Designing a nanobody against a DUF2147 domain-containing protein

The surface this nanobody covers is part strand and part loop, mixing aromatic and aliphatic side chains with a few positive charges. It belongs to a DUF2147 domain-containing protein from unclassified Candidatus Rokubacteria. All structures and binding effects described here are computed, and none is measured.

Target sequence: MSMIGASLVVLLGLTAGSAQQPTVDGTWEGTWATGGSRGGLVLRLTQSGERVWGTYDVDGGPAGTLRGLLVKGTLKDDDLTLAGHGRTLFEGRVRGETIVGSYRATKTFKEFYVRRR

Starting nanobody: QVQLQESGGGLVQAGGSLRLSCAASGRISDDIVMGWFRQAPGKEREFVAAITWRGDGTYDADSVKGRFAISRDNAKNTVYLQMNSLKPEDTAVYYCAALDPMANVTNLDEIDYWGQGTQVTVSS

Predicted complex (target, then binder):
Amino acid sequence: MSMIGASLVVLLGLTAGSAQQPTVDGTWEGTWATGGSRGGLVLRLTQSGERVWGTYDVDGGPAGTLRGLLVKGTLKDDDLTLAGHGRTLFEGRVRGETIVGSYRATKTFKEFYVRRR
Amino acid sequence: QVQLQESGGGLVQAGGSLRLSCAASGRISDDIVMGWFRQAPGKEREFVAAITWRGDGTYDADSVKGRFAISRDNAKNTVYLQMNSLKPEDTAVYYCAALDPMANVTNLDEIDYWGQGTQVTVSS
């Protein structure tokens, strides 16, 4: 029964379709919110491996719009962590073209939702 | 932990000027926002002006726009409020504050640190 020895080349063809890992490269635009307040959020991110860095813009407070605030952190699986200045921390879950999560600082906590632009 | 100490308050005639100073000490991050608030007798504490710690962004409340200017001296960890063309309605206790870039200045619970305040009295 020599036909049982069919080539394993088919297995190599199946491995060529590996699932693409999520990336966060690009501009993400959306909102932050908590309690009765809300505002705009833009993340501009660059990624190399698990390492992520970039900037964020924030608006919607009486202090107006602040731009170009630095962040750096990691993407591990779908979990994005970005540290800003001091004790500022974004923690988000990447799901396709959206990131949903929280932003926290000393006395400030916001939920955020952004989409890839 | 950030500690804030205001100085420069006092009595001034209407039309005059004062410069308030706020010395900041402790662990200060590069992206913190510094601000001035004021509280007139019988009124709620209100936002006046803010500056990023880096000095690359400022915002003034409409009631003081064109008359007050916030500024910063990195070398001294000090924020200033230059107050010009003062009016009797500017009479208040002025507070220095430190806040997060996402803080809502109308929600005073979101302000990280407060100074003790300095009195400004503008006589007519």

Numbering runs sequentially along each chain, with no antibody scheme. Each candidate carries a mutation in one of the nanobody's binding loops (CDR1, CDR2 or CDR3) and is compared with the parent, the best design so far.

What does P101T do in CDR3? It comes out far behind in the prediction. The binder's Pro101 rests against the target's Leu69 and His85, whereas the threonine version has no reliable placement. Proline's ring may both supply a nonpolar surface and hold the loop in shape.

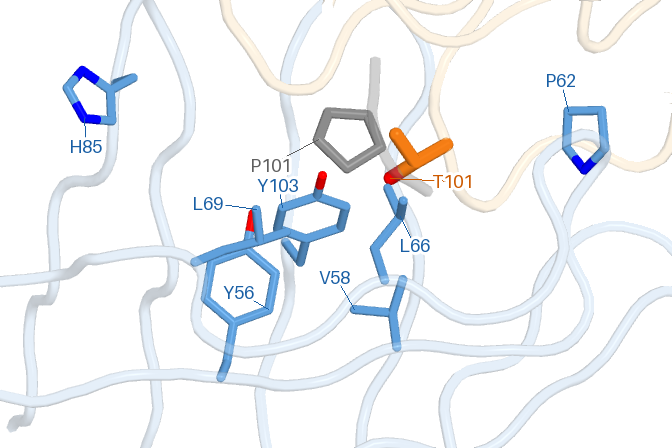
P101T near the target's Leu69 and His85, with the old side chain gray, the new one orange and target residues blue. The close-ups each come from a single predicted structure, whose polar contacts are dashed; the description keeps to bonds found in a majority of the models.

How does M102G, next door, fare? This candidate is predicted to bind far more weakly. Met102 reaches into a largely hydrophobic patch formed by the target's Trp32, Tyr56, Val58, Phe90, Tyr103 and Lys110. With glycine, the complex becomes uncertain, probably because nothing fills the patch and the loop is more flexible.

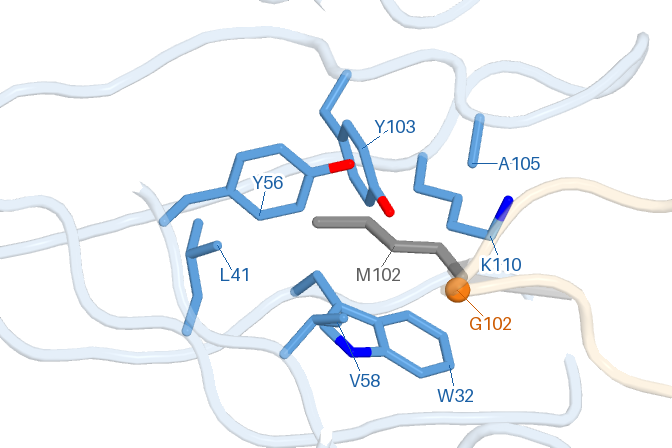
M102G with the target's Trp32, Tyr56, Val58, Tyr103 and Lys110.

What about P101N? The prediction puts it well behind the parent. Asparagine swaps the ring that meets the target's Leu69 and His85 for a polar amide, and no dependable binding arrangement emerges.

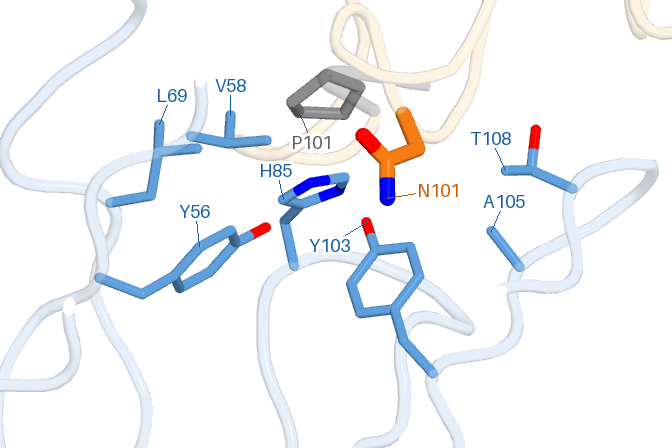
P101N laid onto the parent's pose, near the target's Leu69 and His85.

And the longer amide of P101Q? Predicted binding is again much weaker, and the nanobody's position is unresolved. Threonine, asparagine and glutamine differ in shape, but all add polarity and free the backbone, so either change could be the cost.

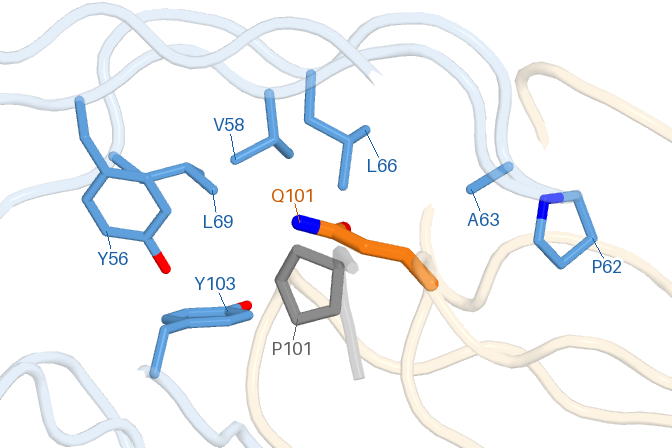
P101Q near the target's Leu66 and Leu69.

Further along CDR3, what follows from V105L? It comes out behind in the prediction. Val105 lies against the target's Pro62, while the leucine variant cannot be placed with confidence. Both residues are hydrophobic, so leucine's extra length or different branching may be at fault.

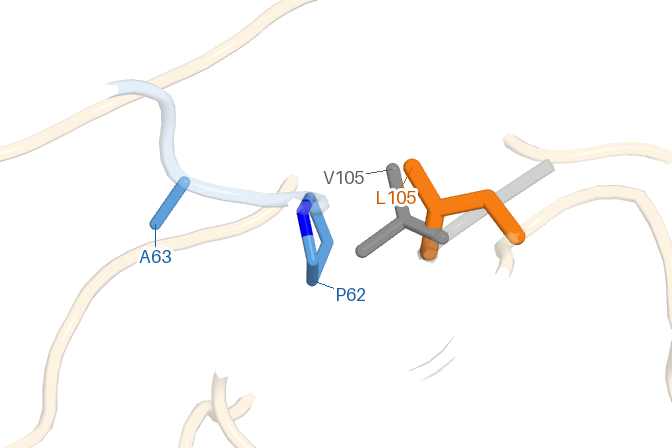
V105L beside the target's Pro62 and Ala63.

How does R54Y in CDR2 compare? It is about level in the prediction, and the parent stays. Arg54 only grazes the target from Arg67 to Leu70, and tyrosine makes no lasting contact. Elsewhere, the binder's Asp30, Val33 and Ala50 gain packing on the target's His85, Pro62 and Ala63, respectively, with no net benefit.

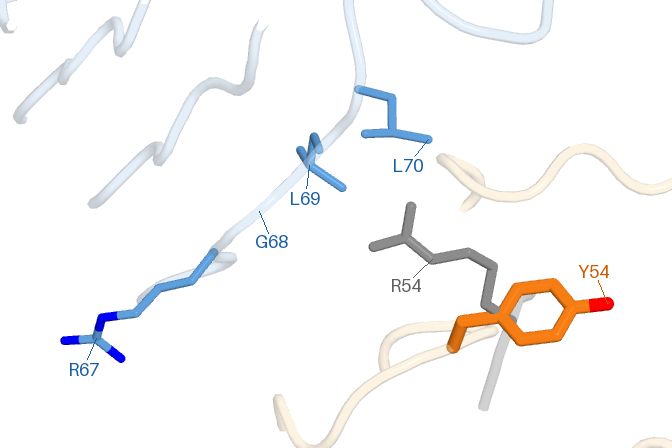
R54Y beside the target's Arg67, Gly68, Leu69 and Leu70.

Back in CDR3, what happens with M102V? It is predicted to bind more tightly and becomes the parent. Valine keeps methionine's contacts with the target's Trp32, Val58, Tyr103 and Lys110, but gives up Tyr56 and Phe90. Unlike glycine, it still offers a hydrophobic side chain, and its compact, branched shape may fit with less loss of freedom than methionine's.

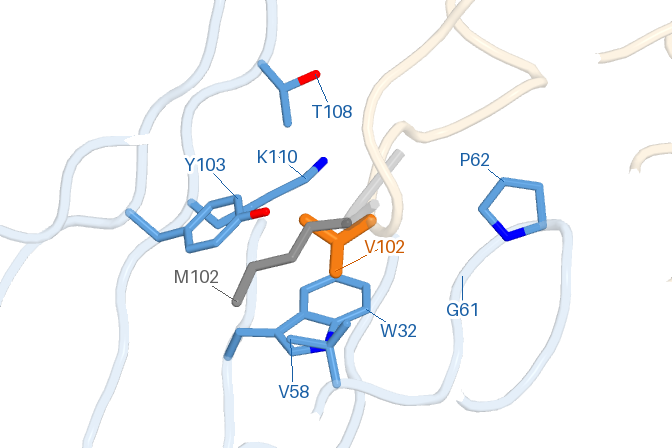
M102V with the target's Trp32, Val58, Tyr103 and Lys110.

Turning to CDR1, what does D30L do? Against the Val102 parent, it falls far behind in the prediction. Asp30 only brushes the target's Leu69 and His85, and leucine finds no stable contact. The binder's Glu110 gains packing on the target's Thr108, and its Asp112 a salt bridge to Arg87. However, its Ala50 loses the target's Pro62, and its Asp100 loses Thr108. The effect seems to spread well beyond the mutated site.

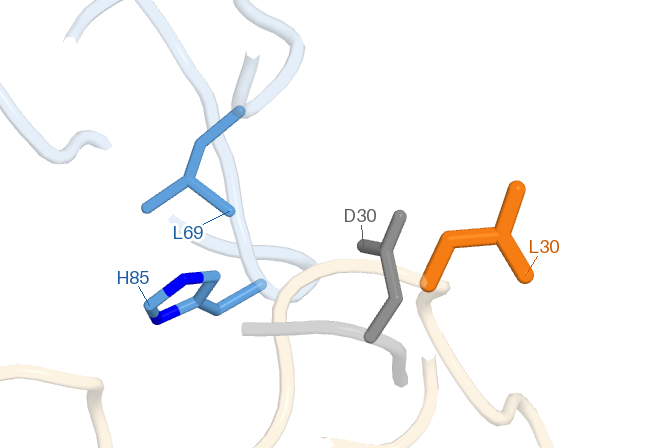
D30L near the target's Leu69 and His85.

What about D30M at the same position? Much weaker binding is predicted. Methionine gains packing and a backbone hydrogen bond with the target's His85. Meanwhile the binder's Asp100 loses its hydrogen bond and packing with the target's Tyr103, along with its contact with Thr108. Both hydrophobic replacements disturb Asp100, suggesting that Asp30 indirectly helps to position CDR3.

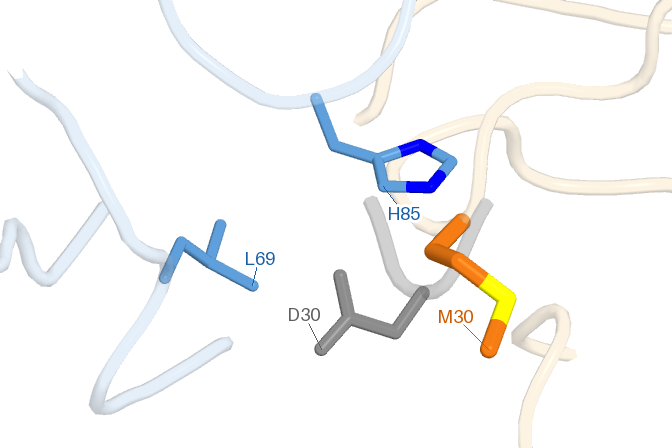
D30M near the target's Leu69 and His85.

How does E110D in CDR3 turn out? It lands far behind in the prediction. The binder's Glu110 forms a salt bridge with the target's Lys110, and with aspartate the docking is no longer dependable. The charge is the same, but the shorter side chain may not reach the lysine.

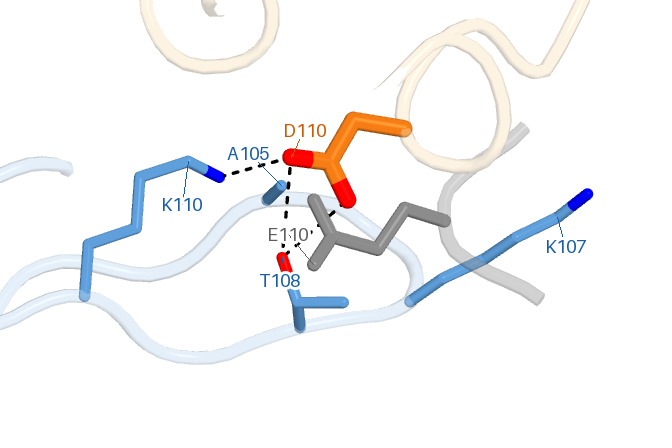
E110D near the target's Thr108 and Lys110.

What comes of Y59F in CDR2? The candidate is predicted to bind more weakly. In the parent, Tyr59 touches the target's Pro62, and phenylalanine extends that contact to Ala63 and Gly64. Yet the binder's Pro101 loses the target's Leu66, and its Asp112 loses a hydrogen bond to the backbone of Lys107. Removing the hydroxyl may shift the nanobody, trading CDR3 contacts for local packing.

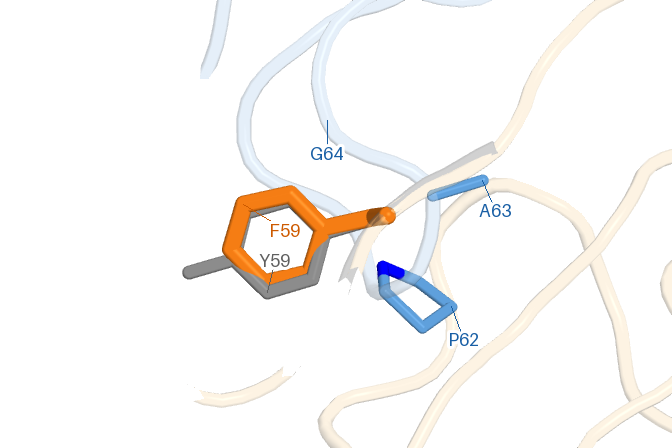
Y59F with the parent laid onto the new pose, beside the target's Pro62, Ala63 and Gly64.

How about E110L in CDR3? The prediction places it far behind. Leucine cannot form a salt bridge with the target's Lys110, and no convincing complex results. Taken with the aspartate candidate, this suggests that both charge and reach matter here.

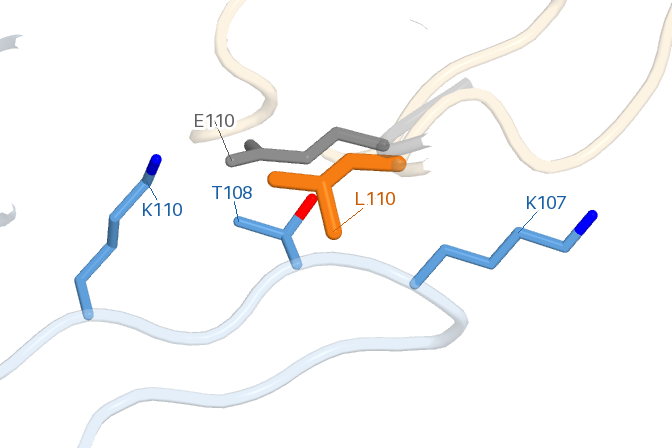
E110L laid onto the parent's pose, near the target's Lys107, Thr108 and Lys110.

What is the effect of V33Y in CDR1? Its predicted binding is far weaker. Val33 sits against the target's Ala63, while the tyrosine version has no trustworthy orientation. A large ring probably lacks room against this target loop.

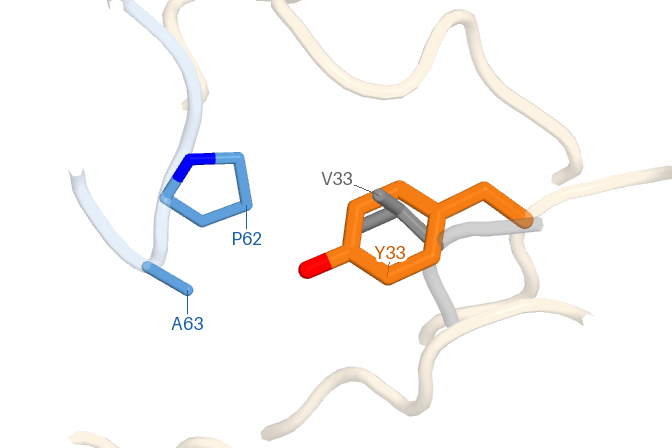
V33Y beside the target's Pro62 and Ala63.

Where does G57I in CDR2 land? It trails the parent by a wide margin in the prediction. Gly57 makes only glancing contact with the target's Ala63, and isoleucine leaves the binding mode uncertain. So light a contact does not explain the result, though the loop may need glycine's small size or backbone freedom.

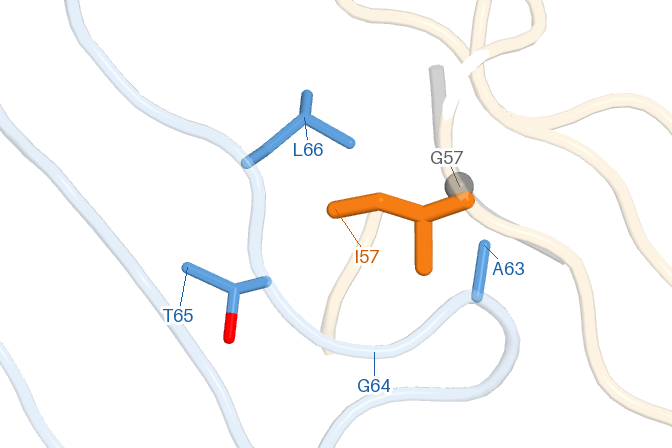
G57I laid onto the parent's pose, near the target's Ala63 and Gly64.

What does T52S, also in CDR2, do? It comes out ahead in the prediction and is kept. Serine lies against the target's Leu66 just as threonine does, while the binder's Tyr59 loses its contact with Pro62. The contacts offer no clear reason for the gain, although dropping a methyl group might ease crowding.

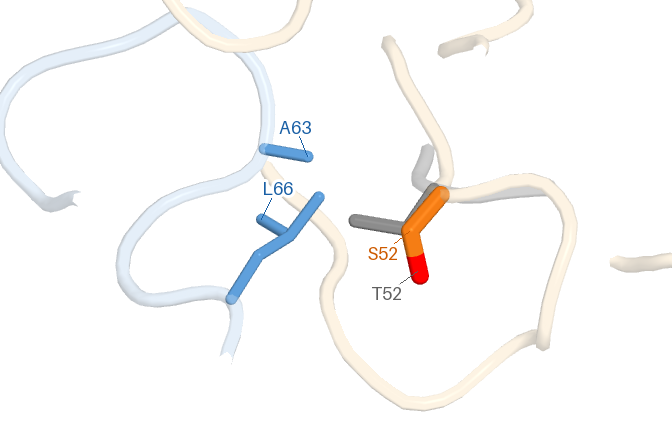
T52S near the target's Ala63 and Leu66.

The best design overall carries M102V and T52S. It is predicted to bind much more tightly than the starting nanobody, with moderate confidence in the modelled interface.

Final nanobody: QVQLQESGGGLVQAGGSLRLSCAASGRISDDIVMGWFRQAPGKEREFVAAISWRGDGTYDADSVKGRFAISRDNAKNTVYLQMNSLKPEDTAVYYCAALDPVANVTNLDEIDYWGQGTQVTVSS

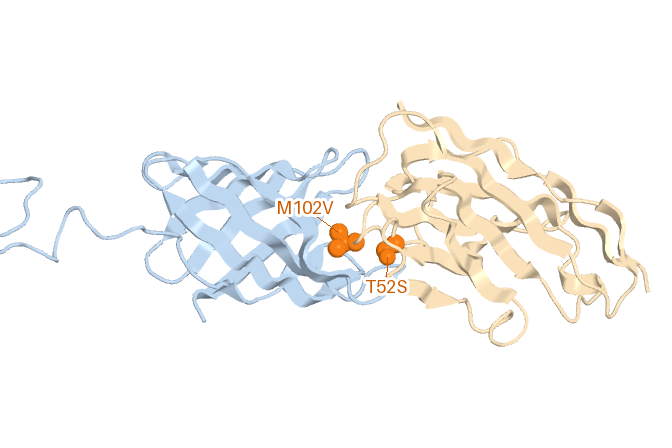
The whole final complex, with the target pale blue, the binder pale orange and the side chains that differ from the start as orange spheres.

What does this target want from a binder? The predictions favor an interface carried by CDR3. They call for a compact hydrophobic residue at binder position 102, with valine against the target's Trp32, Val58, Tyr103 and Lys110, and for proline at 101, which finally rests on Leu66. They also favor glutamate at 110, long enough to pair with the target's Lys110. The binder's Asp100 and Asp112, never mutated, add hydrogen bonds to the target's Tyr103 and Lys107 backbone.

Around the target's Pro62, Ala63 and Leu66, the predictions prefer modest side chains: valine at binder positions 33 and 105, serine at 52 and glycine at 57. They also favor keeping the binder's Asp30 and Tyr59, while position 54 tolerates arginine or tyrosine. They argue against adding bulk beside that target loop, putting polar residues at 101, emptying 102, shortening or neutralizing 110, and gaining local packing at the expense of CDR3's contacts.